The target is the type I-A CRISPR-associated protein Csa5 from Thermogladius.

Target sequence: MSKLVEILAFLGAMRDYSYIDRLATALNETSVYEALKDAVRAYLSLCYSNETGWVEDKEKRYECPKVAEDELEREVEEVLKAVKGRSGAEIVKYSRELAMKAYAAIPKVRVEAKKTESKAG

Starting minibinder sequence: MSEEEKKKKLKEELKELKKSFEEALKKLEEVMNEEDEFANFVKEKIKETIEEIDEAIEDEDVSPKELKRILRFLRGFLRLFKLYIAEQQ

The predicted pose of the binder on its target:
Amino acid sequence: MSKLVEILAFLGAMRDYSYIDRLATALNETSVYEALKDAVRAYLSLCYSNETGWVEDKEKRYECPKVAEDELEREVEEVLKAVKGRSGAEIVKYSRELAMKAYAAIPKVRVEAKKTESKAG
Amino acid sequence: MSEEEKKKKLKEELKELKKSFEEALKKLEEVMNEEDEFANFVKEKIKETIEEIDEAIEDEDVSPKELKRILRFLRGFLRLFKLYIAEQQ
Repeated sequence: MSKLVEILAFLGAMRDYSYIDRLATALNETSVYEALKDAVRAYLSLCYSNETGWVEDKEKRYECPKVAEDELEREVEEVLKAVKGRSGAEIVKYSRELAMKAYAAIPKVRVEAKKTESKAG
Repeated sequence: MSEEEKKKKLKEELKELKKSFEEALKKLEEVMNEEDEFANFVKEKIKETIEEIDEAIEDEDVSPKELKRILRFLRGFLRLFKLYIAEQQ
């Protein structure tokens, strides 16, 4: 599985589908780059130097993918090379396939319910 | 509205959504190139999703909140499937 797909799925499991949606409709190289760069930044903000390896909300915790920043940067460059010089129709077809792979991977993200302590007193 | 009434309503929404996935699957099979690796990936994911919807409908312990999360996920997924399928025509 692509490392970009892993981080996109992780963000989607946390209900932030915005990067996947941007990829699904990207018509030019710049839009693809910005969506991926922003997703990488969001992932690093949540998971880089994260001591537990988990991100939590009120109800659940989500396991951070173990992905190196330089691997993500390399994959972004590979995607940009793949779309370079293509028409908008060719670009959106490529980026939509990436988006669909990411969306399909969302259920594979490890999510654990936080056990609520009963406030029994 | 009671928890049981909320669950029943949400499971009815899941049944309608299942029909939409079944329609999407039928349409994809009509237009896809059977040798297209990605199209086959999409087909298998739609089939898996239909099974997961059935499991959610049958789960007596699922909460209304979890059903809402499942519905939101599935509606987003269906939208992407429909965009993909429309582009195959």

All structures and binding outcomes here are computed predictions, not experimental measurements.

## Variant 1: R69F

R69F, in binder helix 3, ranks worse than the starting design. R69 lies against target K60, its positive charge close to both K60 and target R15. Phenylalanine removes that like-charge pairing and rests against R15 instead. Any relief is apparently outweighed, perhaps because an aromatic ring is a poor match for such charged surroundings. The starting design remains the incumbent.

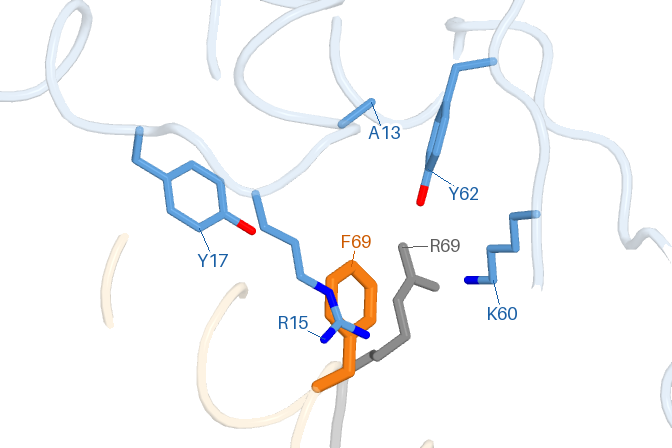
R69F, with the old side chain in gray, the new one in orange, and target A13, R15, Y17, K60 and Y62 in blue. The close-ups each come from a single predicted structure, whose polar contacts are dashed; some don't hold up in repeat predictions, and the text doesn't count them.

## Variant 2: F73I

With F73I, also in helix 3, predicted affinity is far lower. The incumbent's F73 sits against a hydrophobic patch formed by target Y103, I106 and P107. The variant cannot be placed reliably on the target, so its contacts are unknown. Isoleucine is still nonpolar, which suggests that the patch needs the reach or flat face of the ring.

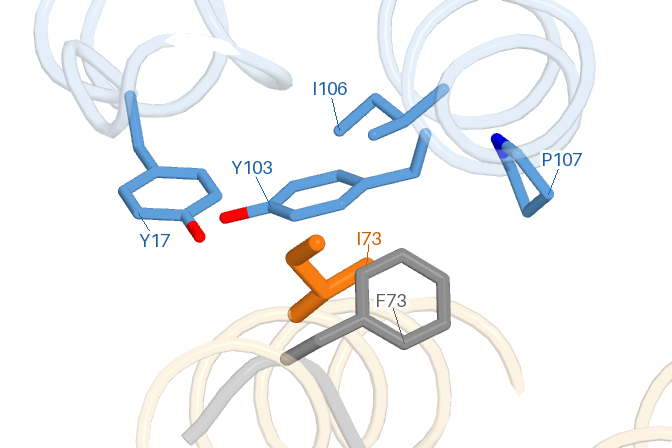
F73I beside target Y17, Y103, I106 and P107.

## Variant 3: R69W

R69W is disfavored by the calculation. Like phenylalanine, tryptophan trades the contact with target K60 for one with target R15. Binder F73 also gains a contact with target Y17, but this does not rescue the variant. A bulky aromatic group again seems ill suited to this polar site.

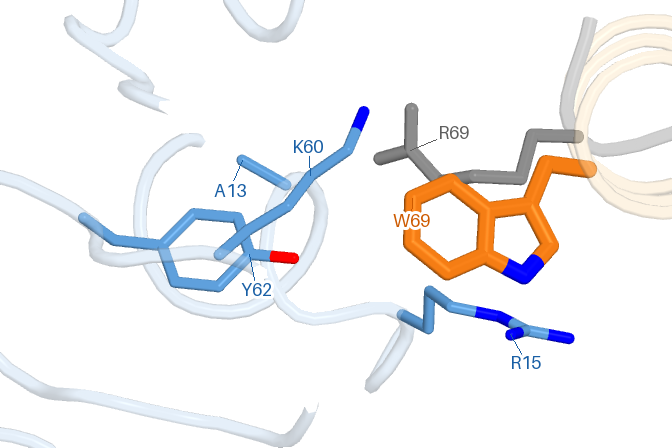
R69W among target A13, R15, K60 and Y62.

## Variant 4: F73G

F73G is expected to reduce affinity sharply. Glycine has no side chain to cover target Y103, I106 and P107, and no dependable binding arrangement emerges. Its flexibility may also weaken the helix, but since isoleucine fares badly too, loss of the ring is the simpler explanation.

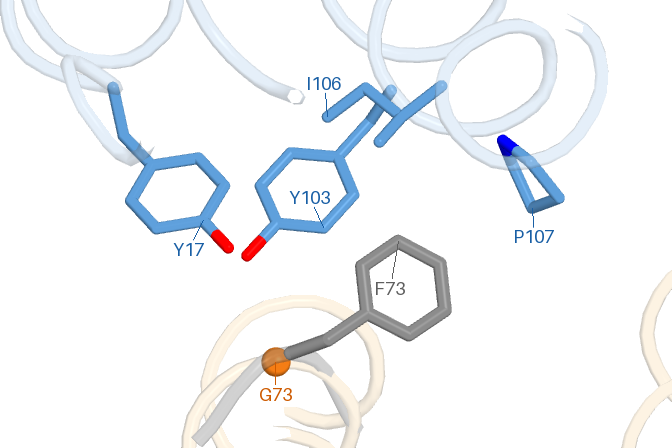
F73G laid onto the incumbent's pose, with target Y17, Y103, I106 and P107.

## Variant 5: F38K

F38K, in binder helix 2, is far inferior by the score. F38 nestles against E97, M100 and K101 on a target helix, where methionine and the carbon stems of the charged residues can offer a nonpolar surface. Lysine could in principle pair with target E97, but the modelled complex becomes uncertain, probably because the ring's packing is gone.

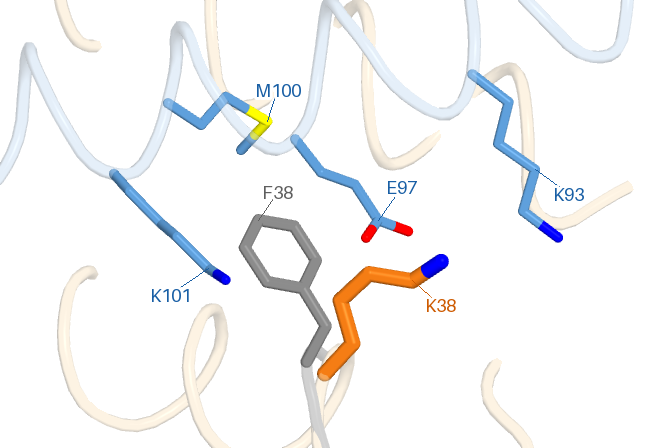
F38K overlaid on the incumbent's pose, near target K93, E97, M100 and K101.

## Variant 6: F38D

F38D ranks far worse than the incumbent. A short acidic side chain replaces the ring that spans target E97, M100 and K101, and the binder's position is again unresolved. With both charges disfavored, the site appears to depend on packing more than on electrostatic pairing.

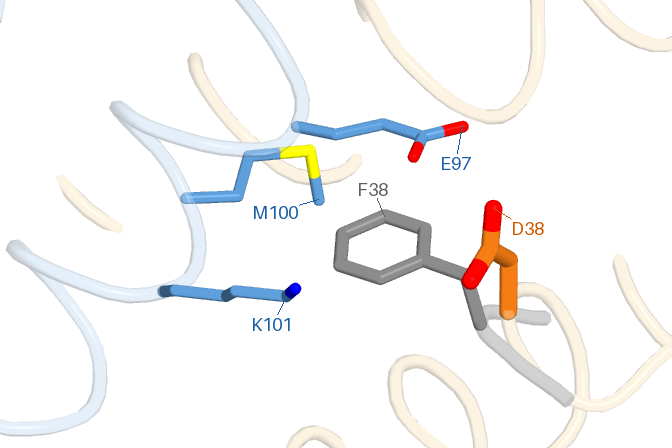
F38D superimposed on the incumbent's pose, with target E97, M100 and K101.

## Variant 7: F38L

The calculation strongly disfavors F38L. Leucine keeps a nonpolar group at the position facing target E97, M100 and K101, yet it yields no trustworthy complex either. As at binder position 73, hydrophobicity alone seems insufficient, and the ring's size and shape probably matter. The starting design is still the incumbent.

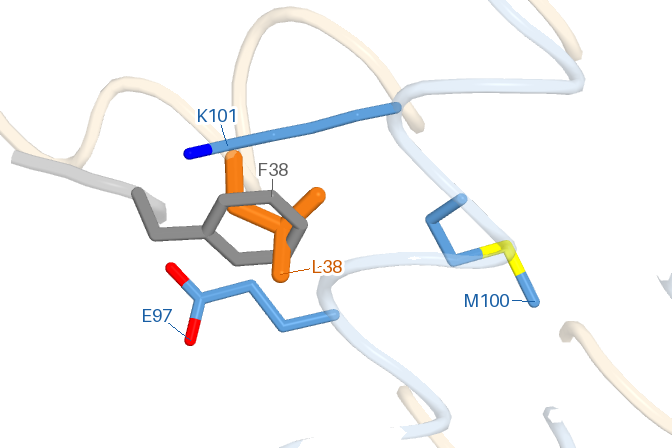
F38L next to target E97, M100 and K101.

## Variant 8: K45N

K45N, in helix 2, is expected to enhance affinity. K45 contacts target A104 but brings a positive charge close to target K108. Neutral asparagine keeps the A104 contact without that pairing, and elsewhere binder L80 picks up target A99. Relief of charge repulsion is the likely benefit. K45N is carried forward in the new incumbent.

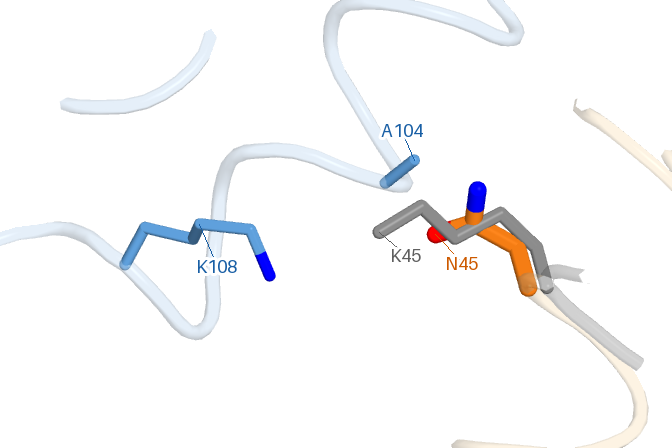
K45N with target A104 and K108.

## Variant 9: F77K

Predicted affinity is far higher with F77K, in helix 3. F77 lies against target Y103 and A104, whereas lysine keeps only Y103. The surrounding interface shifts as well: binder F73 gains target Y17 and binder L80 gains target A24. Binder R69 no longer rests on target K60, and binder E87 loses its close packing with target R96, though their salt bridge remains.

Lysine can lay its carbon chain along a tyrosine ring while leaving its charge exposed. The slimmer side chain may let helix 3 settle more favorably, although the contacts do not establish the cause. The incumbent now carries K45N and F77K.

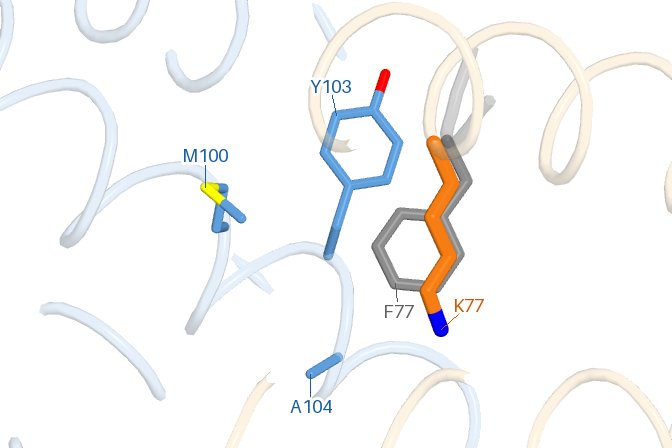
F77K beside target M100, Y103 and A104.

## Variant 10: V42N

V42N, in helix 2, ranks far worse than the new incumbent. Valine makes a hydrophobic contact with target M100, which asparagine only grazes. Binder F38, L80, F81 and Y84 also gather around that methionine, so the substitution probably both loosens the cluster and puts a polar amide in nonpolar surroundings. V42 stays.

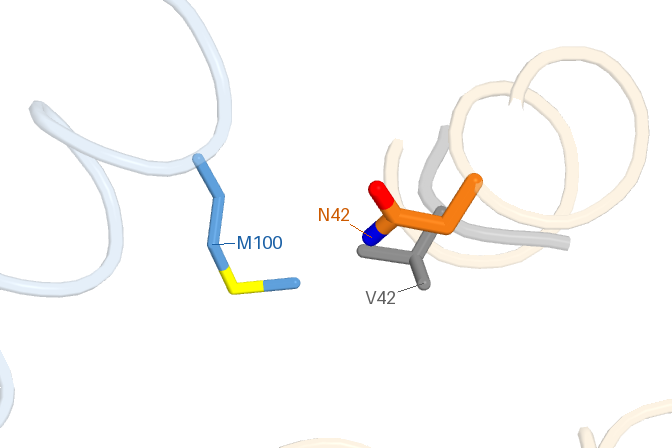
V42N facing target M100.

## Variant 11: R79N

R79N leaves predicted affinity about the same. Neither arginine nor asparagine holds a persistent contact with the target from this helix 3 position, which plausibly explains the indifference. The substitution is not kept.

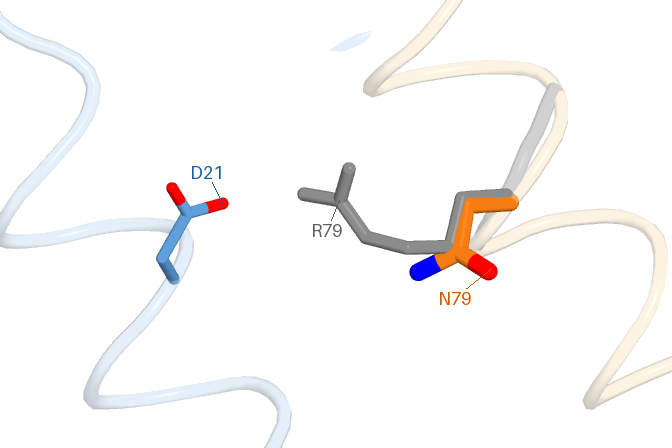
R79N shown with target D21.

## Variant 12: E87L

E87L, near the binder's C-terminus, is level with the incumbent by the score. Glutamate forms a salt bridge with target R96, while leucine makes only a glancing contact there. The bridge seems to add little, as is common for ion pairs that compete with water. The incumbent keeps E87.

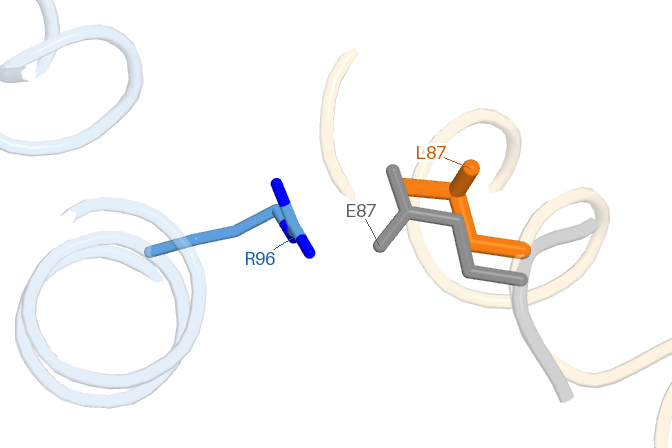
E87L next to target R96.

## Variant 13: K65H

The calculation neither favors nor disfavors K65H, in helix 3. K65 lies against target loop residue E59 and forms a salt bridge with it. Histidine offers a hydrogen bond to E59 instead, and binder R69 gains one to target Y62. These interactions may be comparable, or may all count for little. The incumbent is unchanged.

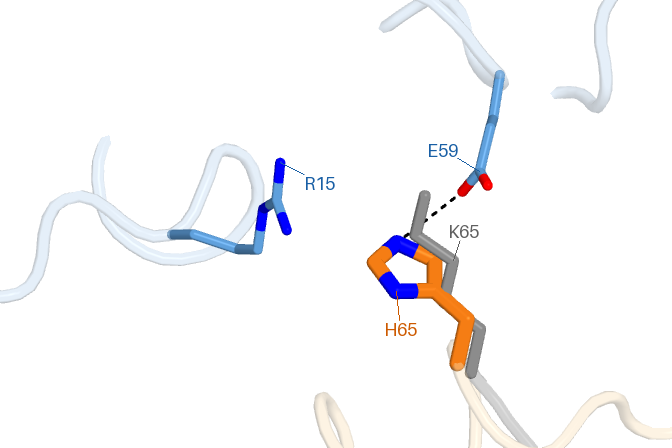
K65H near target R15 and E59.

## Variant 14: F81Y

F81Y, in helix 3, ranks alongside the incumbent. Tyrosine preserves the ring's contact with target M100 and adds a hydrogen bond to that residue's backbone. The new bond may only repay the cost of taking the hydroxyl out of water. F81 is retained.

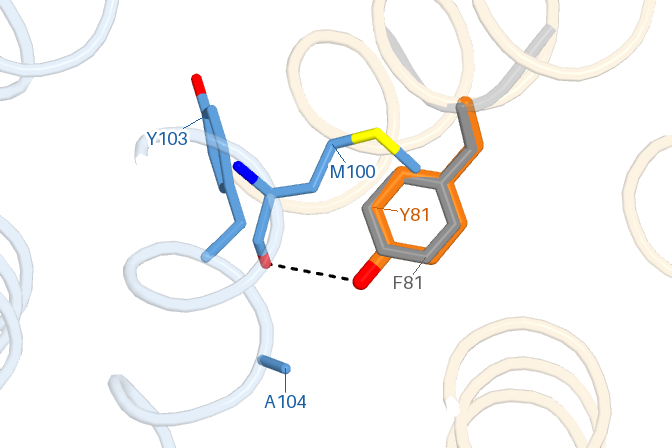
F81Y with target M100, Y103 and A104.

## Variant 15: E52Q

Little change in affinity is expected from E52Q, in helix 2. Glutamate and glutamine both just brush target P107, so the charge at this peripheral position appears unimportant. The substitution is not carried forward.

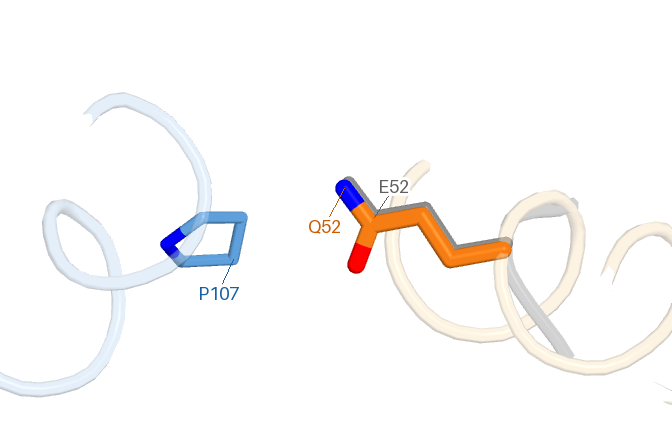
E52Q beside target P107.

## Variant 16: N45S

Predicted affinity holds steady with N45S. Asparagine sits against target A104, which the shorter serine hardly reaches. This supports the idea that the earlier gain at binder position 45 comes from removing a positive charge near target K108, and owes little to asparagine itself. N45 stays in the incumbent.

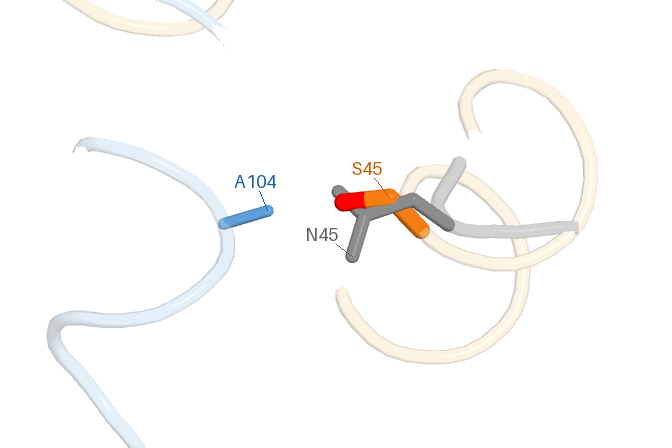
N45S facing target A104.

## Variant 17: R69E

R69E ranks about the same as the incumbent. In the current complex, R69 leans on target R15 and forms a salt bridge with target E59, while lying near the like charges of target R15 and K60. Glutamate keeps the R15 contact and bridges to R15 and K60 in place of E59.

Either charge finds a partner here, which may explain the even result. The aromatic residues, tried in the starting design, could form no such salt bridges. R69 is kept.

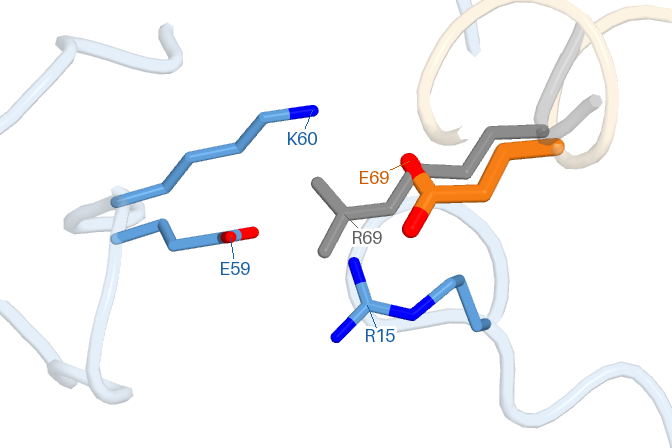
R69E among target R15, E59 and K60.

## Variant 18: K65E

K65E is neither superior nor inferior by the score. Reversing the charge removes the salt bridge with target E59 and leaves only a faint contact. Together with K65H, this suggests that the pairing contributes little. The incumbent stands.

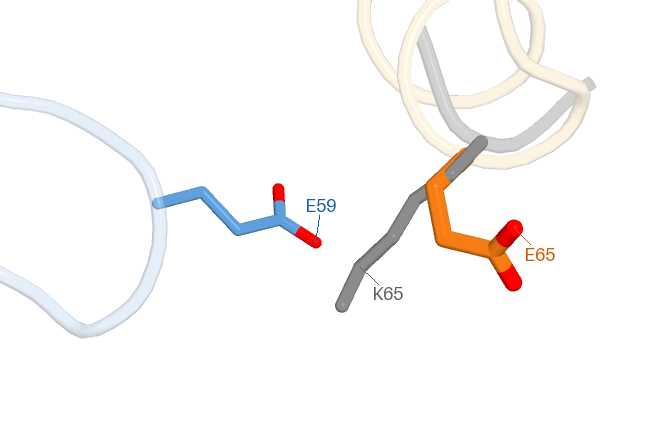
K65E next to target E59.

## Variant 19: L80A

L80A, in helix 3, has little effect on predicted affinity. Leucine fits against target A24, R96, A99, M100 and Y103, whereas alanine only skims A24, R96 and M100. The contacts do not explain why losing so much packing is tolerated. The substitution is not adopted.

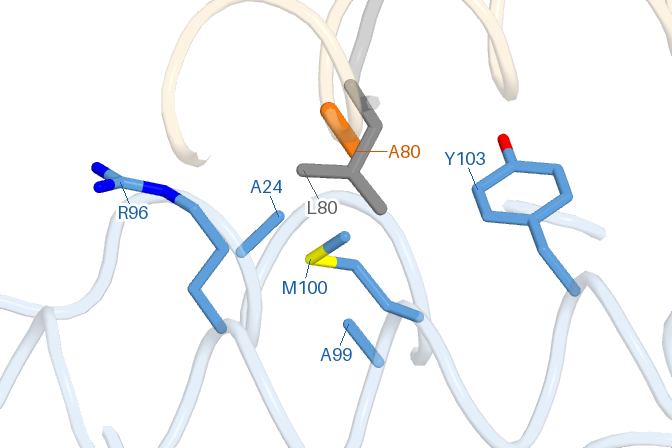
L80A with target A24, R96, A99, M100 and Y103.

## Final design

The best design is variant 9, which carries K45N and F77K. It ranks far better than the starting design, and its interface is predicted with confidence.

Final sequence: MSEEEKKKKLKEELKELKKSFEEALKKLEEVMNEEDEFANFVKENIKETIEEIDEAIEDEDVSPKELKRILRFLRGKLRLFKLYIAEQQ

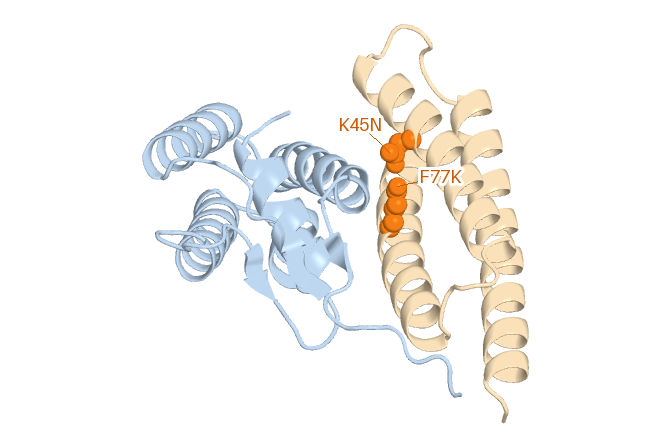
The whole final complex, with the target in pale blue, the binder in pale orange, and the side chains changed by K45N and F77K as orange spheres.

## What the predictions favor

The predictions favor a binder whose helices 2 and 3 cover the target's helical surface from R96 to P107. Among the positions tested, binder F38, V42 and F73 appear to carry the interface. Phenylalanine is preferred at 38, against target E97, M100 and K101, and at 73, against target Y17, Y103, I106 and P107. Even the aliphatic replacements tried there are strongly disfavored, as are charges at 38 and glycine at 73. At 42, nonpolar valine is much preferred to a polar amide beside target M100.

The predicted gains come from a small neutral residue at binder position 45, avoiding positive charge near target K108, and from lysine in place of phenylalanine at 77, alongside target Y103. Binder position 69 accepts either charge, but large aromatic residues are best avoided there. The single substitutions tried at binder positions 52, 65, 79, 80, 81 and 87 make little difference, even where they remove a salt bridge or add a hydrogen bond. The calculation therefore favors keeping F38, V42 and F73, with asparagine or serine at 45 and lysine at 77.